# Reading a small helical face on a TrmB-type regulator

This target posed a problem of mixed chemistry. Its binding face offered a greasy strip, made of leucine, valine, phenylalanine and methionine side chains, but acidic residues, polar loops and exposed backbone sat around it. A binder had to bury enough oil to hold on while giving those polar groups suitable partners.

The target was the N-terminal domain of a bacterial TrmB-type transcription regulator, and the starting binder was a 90-residue helical miniprotein. The structures came from computation, and so did every change in binding: these are a model's predictions, and nothing here was measured.

Target sequence: MNLESNTRTMDQRIFGMGLPVETVSLYLLCCGLSDSGAAISKTHLLGIWNSSEDELIRGLETLEDRNILARAVSDTEADPAYQLTDPKQWQV

Starting binder sequence: GSEEEEEEKEELIEMLERFADALRKASKGEMSKEEVRELLRELREKYGDRSSKLRRYIEAMENLFEEYPDDLEKLAKYFPFNFIKLLRQQ

A model of the two together, with the target as the first chain:
């Protein structure tokens, strides 16, 4: 059992939200970063993302708009950072 | 991490590599969708009870494959490759 506050990675509800495959894949990658204890930041994601920075930014914006990701307190304008949210708060 | 965490990481990389290879072949018509399902069943049998983390990744692979049947090229591009790169950089 994960001791974190009921937020679980790779929640299956992501597949029912009508998101494109690249955006769902980005969510899962963020889950992978969280599982490894790494910050979910644009810098970390750019180091592993297999497509354009534009596509990454759009995917992050979509996940933020749906409340799947929220900006982290340690976020900077130059290197945005995020936290995974409770799936109960996601906007369909 | 621990020896168990390192073994789990290696098992996850193996699973992702097999899935990536299957997706690439299926996108080219070299492997049928049923053959990909057979691979996923093998992965679940081999790894599905080893840890909750491995099971979650297997379930994610199953859902991606079944929910995006017309996007195999994108799926191969985005999901397993990015994860393998992530895991190998740790």

In the starting model, binder helix 3 lay along target M10, F15 and L28, with R56 in a salt bridge to target D35. The loop after it placed Y68 against target L19, P20, V21 and V24. Helix 4 ran from target V21 and E22 across to L29, G32, I48 and N50. Each variant below changed the best design so far, which I will call the current lead.

## Helix 3, the tyrosine loop and the start of helix 4

The first variant was R56->G + Y57->H + L75->E. Its predicted affinity fell, and the starting design remained the current lead. On helix 3, R56 lost its salt bridge with target D35, and Y57 gave up its packing on M10. On helix 4, E75 still lay against V21. A likely reason is that glycine had no charge to offer D35, though the three mutations were never separated.

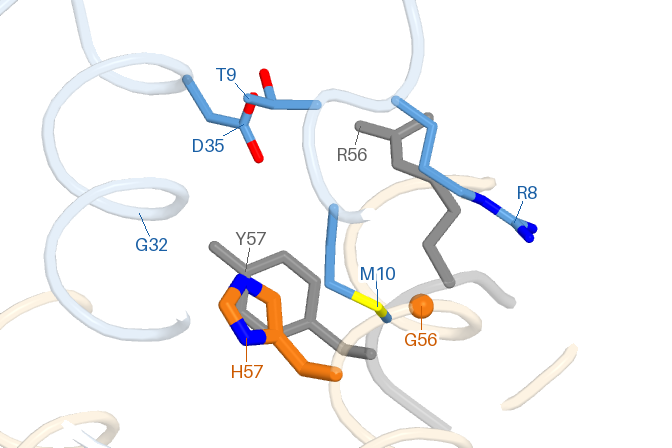
Close-up of R56->G + Y57->H near target M10, G32 and D35, with the old side chains in gray, the new ones in orange and the target's residues in blue. Each close-up shows one of several predicted models, with close polar atoms joined by dashes; the description keeps to bonds found in a majority of the models.

Next came R56->H + Y68->P + K77->E, which brought a large predicted loss, so the lead stood. Before the change, R56 paired with target D35, loop residue Y68 bonded to the backbone of L19 and packed on P20, V21 and V24, and K77 on helix 4 lay against N50. The model gave no trustworthy placement for the new complex, so its contacts cannot be read. Proline's lack of an aromatic ring and hydroxyl at 68 may have contributed.

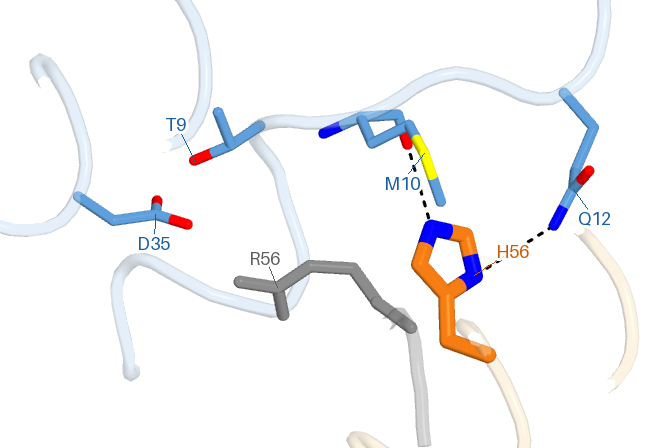
Close-up of R56->H near target M10 and D35.

The third variant, L64->I + K85->H, left predicted affinity about where it was, and it was not carried forward. On helix 3, I64 kept F15 but exchanged L28 for V21. On helix 4, H85 stayed against I48 without the lysine's hydrogen bond to the backbone of G47. The likeliest reading at 64 is that one greasy side chain of similar size stood in for another.

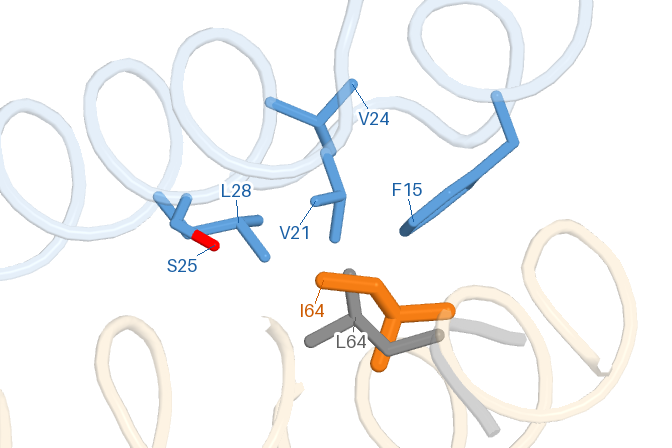
Close-up of L64->I near target F15, V21 and L28.

Then Y68->I + K77->Y + F79->H was modelled, and predicted affinity decreased sharply; the lead did not change. In the loop, I68 kept only V21 of the tyrosine's partners. On helix 4, Y77 lost its hold on N50 and H79 lost its packing on L28, while the whole binder shifted on the target. Isoleucine could supply oil but no hydroxyl for the L19 backbone, which probably counted against it, although the other two mutations may share the blame.

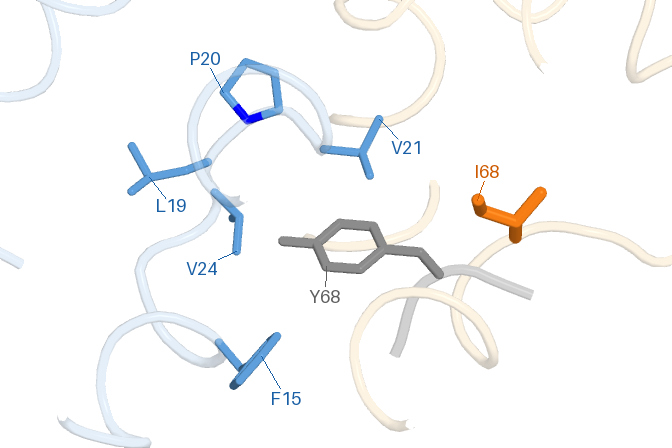
Close-up of Y68->I near target L19, P20, V21 and V24.

The same tyrosine at 77 returned in K77->Y + Q90->S. This time there was essentially no change in predicted affinity, and the lead was kept. Y77 held the backbone hydrogen bond to target N50, and its side chain added a second one to the N50 backbone. At the binder's tail, S90 made little of the former hydrogen bond between Q90 and S36, perhaps because serine is shorter. Tyrosine at 77 was therefore tolerable in this setting, which makes it a less certain culprit in the previous variant.

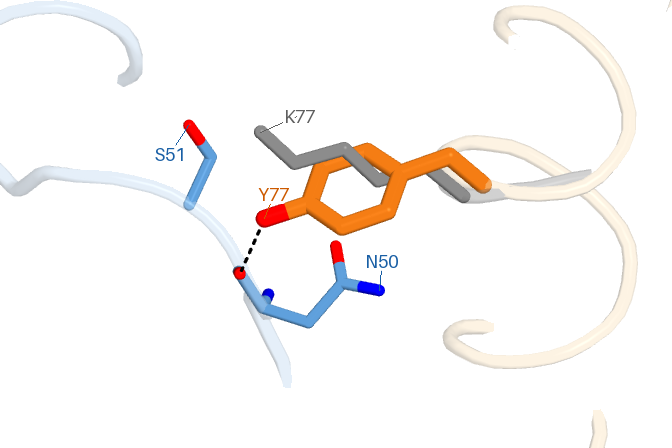
Close-up of K77->Y near target N50 and S51.

Y68->M + D71->F + Q89->G followed, with another large predicted loss and no new lead. Y68 and D71 both belonged to the loop, where D71 had rested on V21; Q89, late in helix 4, had only grazed G47 and I48. Once again the model settled on no reliable arrangement, so no contact can explain the fall. Methionine is greasy but cannot hydrogen-bond as tyrosine does, which is consistent with the isoleucine result.

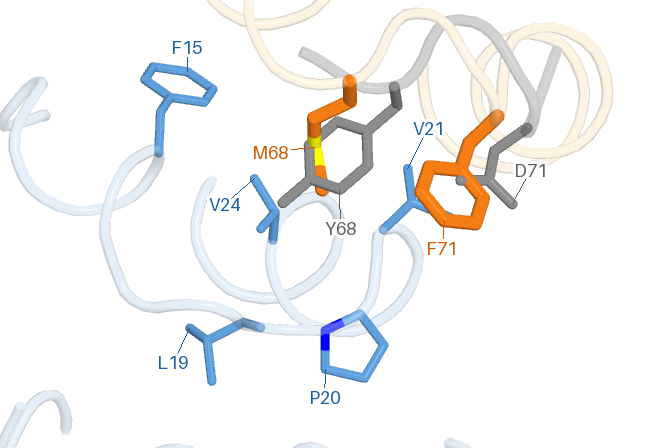
Close-up of Y68->M + D71->F near target L19, P20, V21 and V24.

## Helix 4 beside N50 and the leucine groove

The next variant was E67->V + N82->P. Predicted affinity rose, and this design became the current lead. V67, at the end of helix 3, touched F15 as lightly as the glutamate had. On helix 4, N82 had packed on L29 and bonded to the backbone of N50; P82 gave up that bond but packed on both L29 and N50. Proline's nonpolar surface may have suited this spot, though V67 could also have contributed.

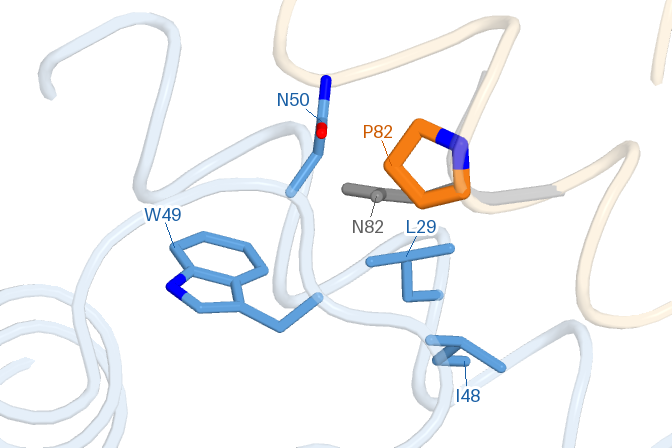
Close-up of N82->P near target L29, I48 and N50.

From that lead, K74->E + F83->I + L86->Q was modelled, and predicted affinity fell, so the lead was retained. All three sat on helix 4. K74 had formed a salt bridge with target E22, whereas E74 placed a second negative charge nearby. I83 kept L28 and L29 but lost M10 and G32, and Q86 gained a bond to the L29 backbone while losing L33. Repulsion between the two glutamates is a plausible part of the loss, but no mutation was tested alone.

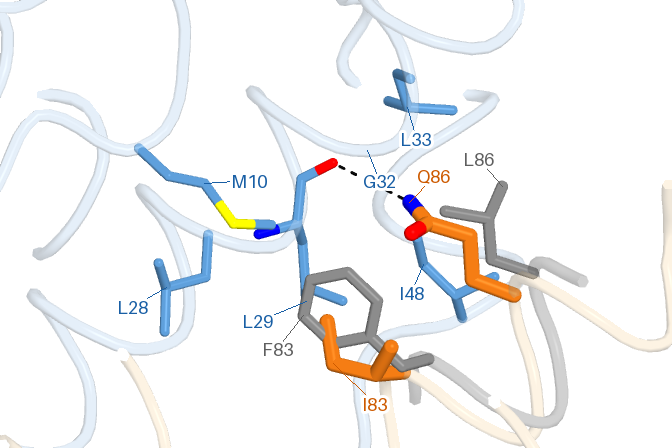
Close-up of F83->I + L86->Q near target M10, L28, L29, G32, L33 and I48.

## Helix 3 between M10 and D35

K53->R + L72->P + F81->N came next, and it brought a predicted gain and a new current lead. R53, early in helix 3, still only brushed target D35. P72, near the start of helix 4, met nothing on the target, as before, and N81 touched N50 no more than the phenylalanine had. The visible change was at unmutated Y57, which now bonded to D35 and to the backbone of G32. The contacts do not show which mutation brought this about.

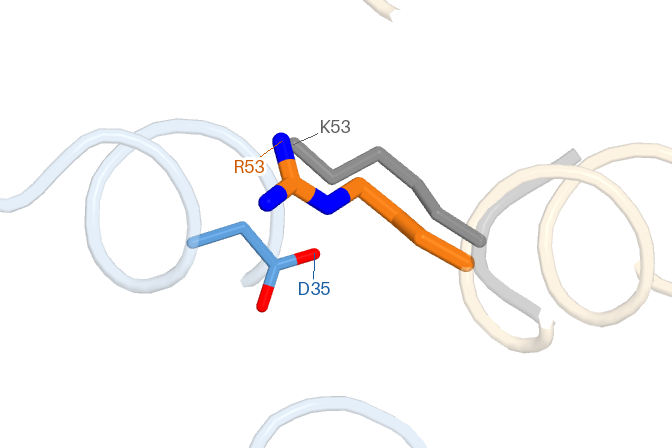
Close-up of K53->R near target D35.

The variant R56->N + E59->P + L86->G left predicted affinity nearly unchanged, and the lead stayed in place. By now R56 packed on M10 instead of pairing with D35, and N56 kept that contact while reaching R8. P59 settled on Q12. On helix 4, G86 lost G32 and L33 and merely grazed I48. Glycine's missing side chain explains those lost contacts, but not why the total held steady; gains elsewhere, including R53 bonding to S36, may have compensated.

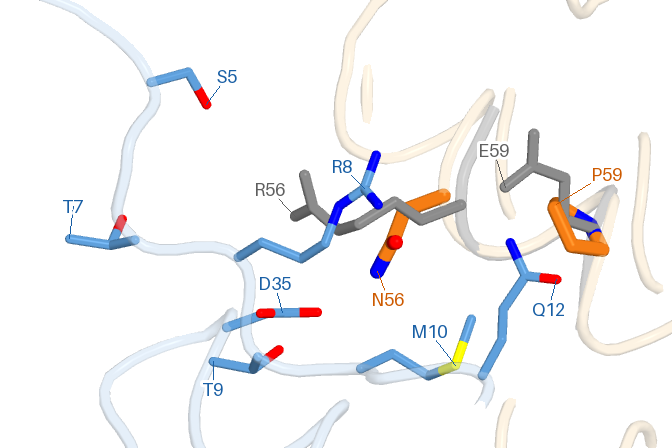
Close-up of R56->N + E59->P near target R8, M10 and Q12.

Then came A60->W + N63->S + Q89->L, with a large drop in predicted affinity, and the lead was unchanged. In the middle of helix 3, W60 kept M10 and L28 and added C31, while S63 held both the Q12 hydrogen bond and F15. L89 lost a bond to the backbone of G47, and Y57 lost its bonds to G32 and D35. The bulk of tryptophan may have disturbed its neighborhood, and leucine at 89 had no polar group to replace the glutamine's.

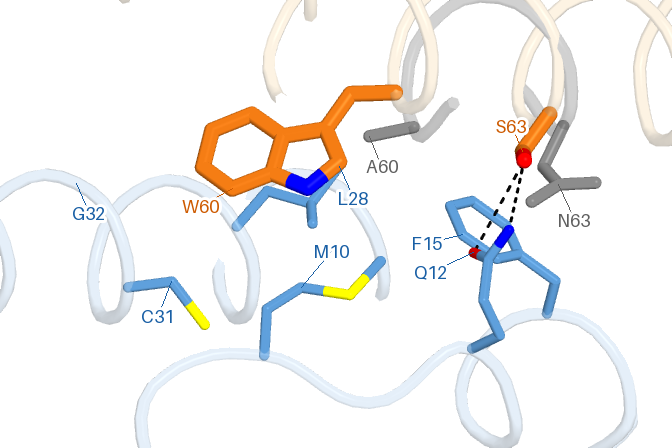
Close-up of A60->W + N63->S near target M10, Q12, F15, L28 and C31.

Position 60 changed again in D49->A + A60->E. Predicted affinity fell steeply, leaving the lead as it was. Residue 49, in the loop before helix 3, had no steady target contact either way. E60 kept M10 but lost L28, and both Y57 hydrogen bonds disappeared again. A charged, larger side chain in a greasy spot is the probable problem, since D49 showed no contact to lose.

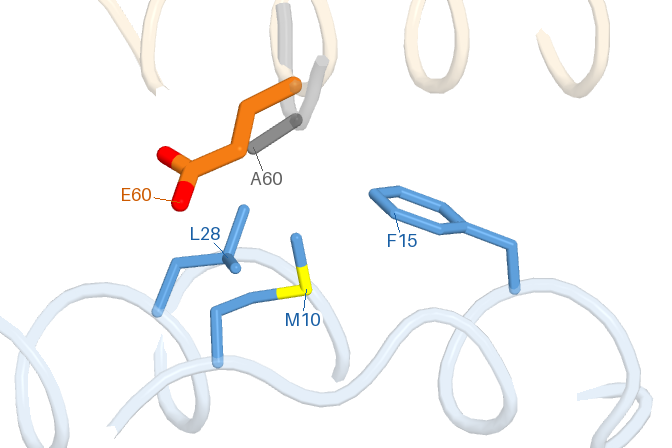
Close-up of A60->E near target M10, F15 and L28.

R56->Y + K85->R was the next variant, and it too suffered a large predicted loss; the lead was kept. On helix 3, Y56 still packed on M10 and even bonded to its backbone. On helix 4, R85 kept I48 but lost a hydrogen bond to N50. Meanwhile Y57 lost its bonds to G32 and D35, and A60 came away from M10. The lost polar contacts may have outweighed the new one, but the pair cannot be untangled.

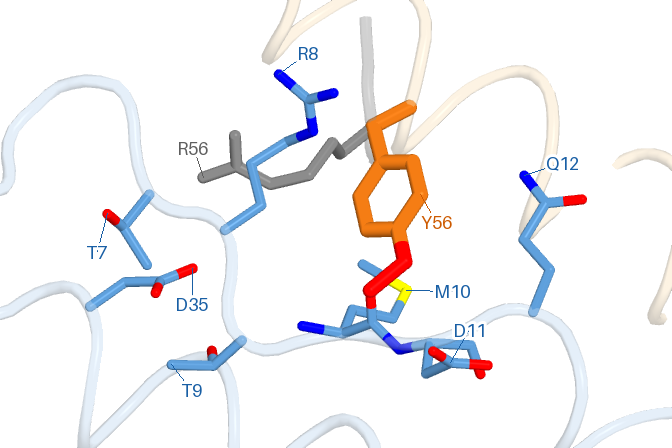
Close-up of R56->Y near target R8, M10 and D35.

## Helix 4 over G32, L33 and I48

With L75->R + L86->E, predicted affinity dropped heavily, and the lead held. L75, near the start of helix 4, had only skimmed V21; R75 packed on it. At the far end, E86 kept L33 and I48, lost G32, and gained a hydrogen bond to H44. That new bond did not rescue the design, perhaps because a charge was poorly placed among greasy neighbors. R75 may also have contributed.

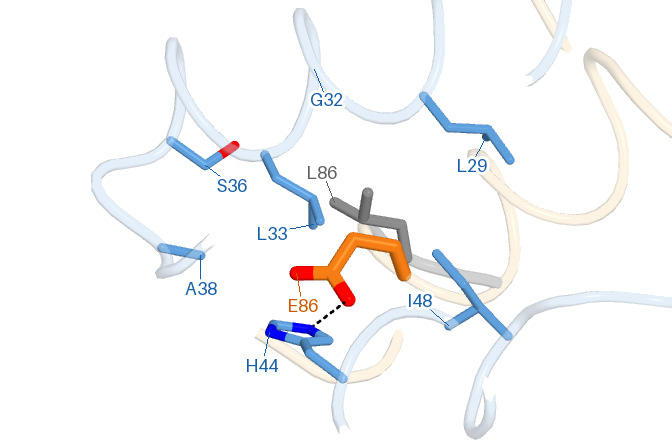
Close-up of L86->E near target G32, L33, H44 and I48.

S52->D + N81->K + P82->L gave a large predicted loss as well, so nothing was carried forward. D52, at the start of helix 3, had no steady contact, like the serine before it. K81 lost its light touch on N50. P82 had packed on L29 and I48, but L82 landed on Q12 and F15 because the binder had adopted a different pose. Leucine is as greasy as proline, so greasiness alone evidently did not secure this position; the contacts do not reveal what moved the binder.

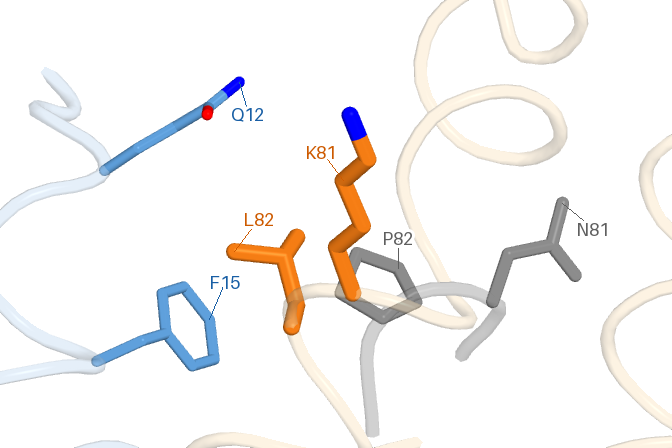
Close-up of P82->L + N81->K near target Q12 and F15, with the old binder laid onto the new pose.

The variant E59->D + Y68->K + L86->P also sent predicted affinity down by a large margin, and the lead survived. D59 grazed Q12 much as the glutamate had. K68 lost every steady contact of the loop tyrosine, P86 lost G32, L33 and I48, and the pose shifted. Lysine lacks tyrosine's aromatic surface, which probably hurt at 68, but P86 may have done equal harm.

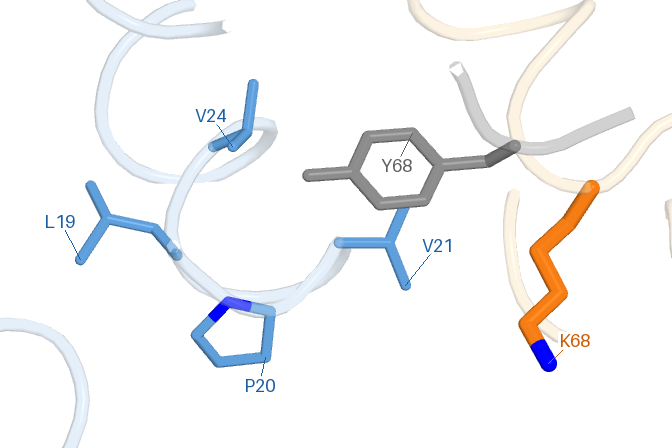
Close-up of Y68->K near target L19, P20 and V21.

A60->L + K77->L was next, and predicted affinity declined, though less severely; the lead remained. L60 kept M10 and L28 and added F15. L77 retained its backbone hydrogen bond to N50 but lost S51. Y57 again lost its bonds to G32 and D35. As with tryptophan and glutamate, a side chain larger than alanine at 60 may have upset the local fit, even though this one was greasy.

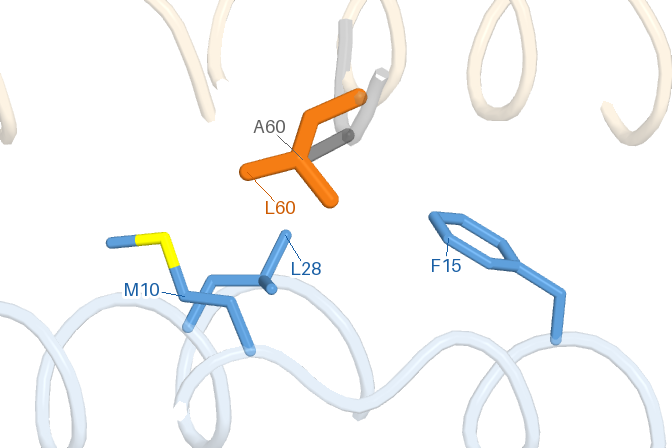
Close-up of A60->L near target M10, F15 and L28.

The last variant was L75->I + N81->I + L86->M, all on helix 4. Predicted affinity increased, and it became the current lead. I75 and I81 touched V21 and N50 only lightly, as their predecessors had. M86 kept G32, L33 and I48, so an uncharged, greasy side chain still filled that site. Around them, A60 moved from M10 to F15, and K74 lost its salt bridge with E22. These contacts explain little of the gain, which belongs to the three mutations together.

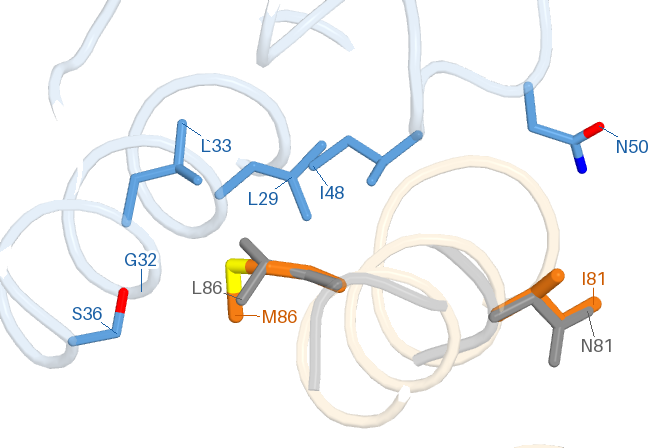
Close-up of N81->I + L86->M near target G32, L33, I48 and N50.

This last variant was the overall best, with a predicted affinity far above that of the starting design.

Final binder sequence: GSEEEEEEKEELIEMLERFADALRKASKGEMSKEEVRELLRELREKYGDRSSRLRRYIEAMENLFEVYPDDPEKIAKYFPIPFIKMLRQQ

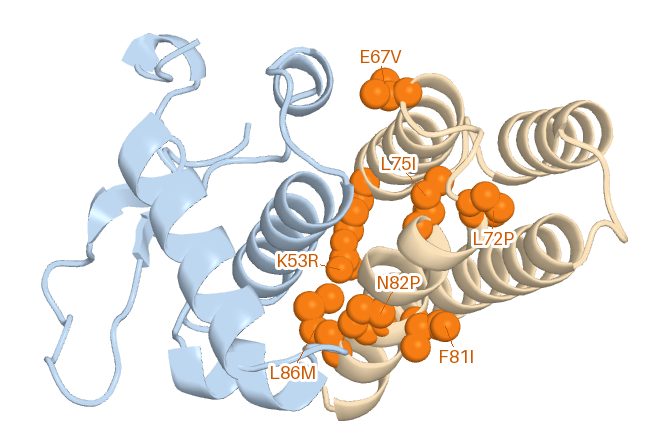
The whole final complex, with the target in pale blue, the binder in pale orange and the side chains that differ from the start as orange spheres.

## What this target wants from a binder

The predictions favor a tyrosine at binder position 68, which joins greasy packing on P20 and V21 to a hydrogen bond with the L19 backbone. Proline, isoleucine, methionine and lysine there all came with large predicted losses, though always beside other mutations.

On helix 3, they favor a small alanine at 60, facing F15 and L28; tryptophan, glutamate and leucine all accompanied losses. Keeping Y57 bonded to D35 and the G32 backbone also looks wise, as several poorer variants lost those bonds. L64 and N63 complete this side, and isoleucine at 64 seemed tolerable.

On helix 4, position 86 favors an uncharged, greasy side chain against G32, L33 and I48, with methionine in the best design. Glutamate, glutamine and proline fared worse in their combinations, while glycine was unexpectedly tolerated in one. Proline at 82 suits L29, I48 and N50, and F83 adds aromatic packing on L29 and G32. At 77, lysine is the safer choice, with tyrosine acceptable in one setting. Near E22, a negative charge is best avoided.

In short, the model rewards greasy side chains of the right size along the strip and polar partners at its edges. Because most mutations came in groups, these lessons are best treated as predictions to test one at a time.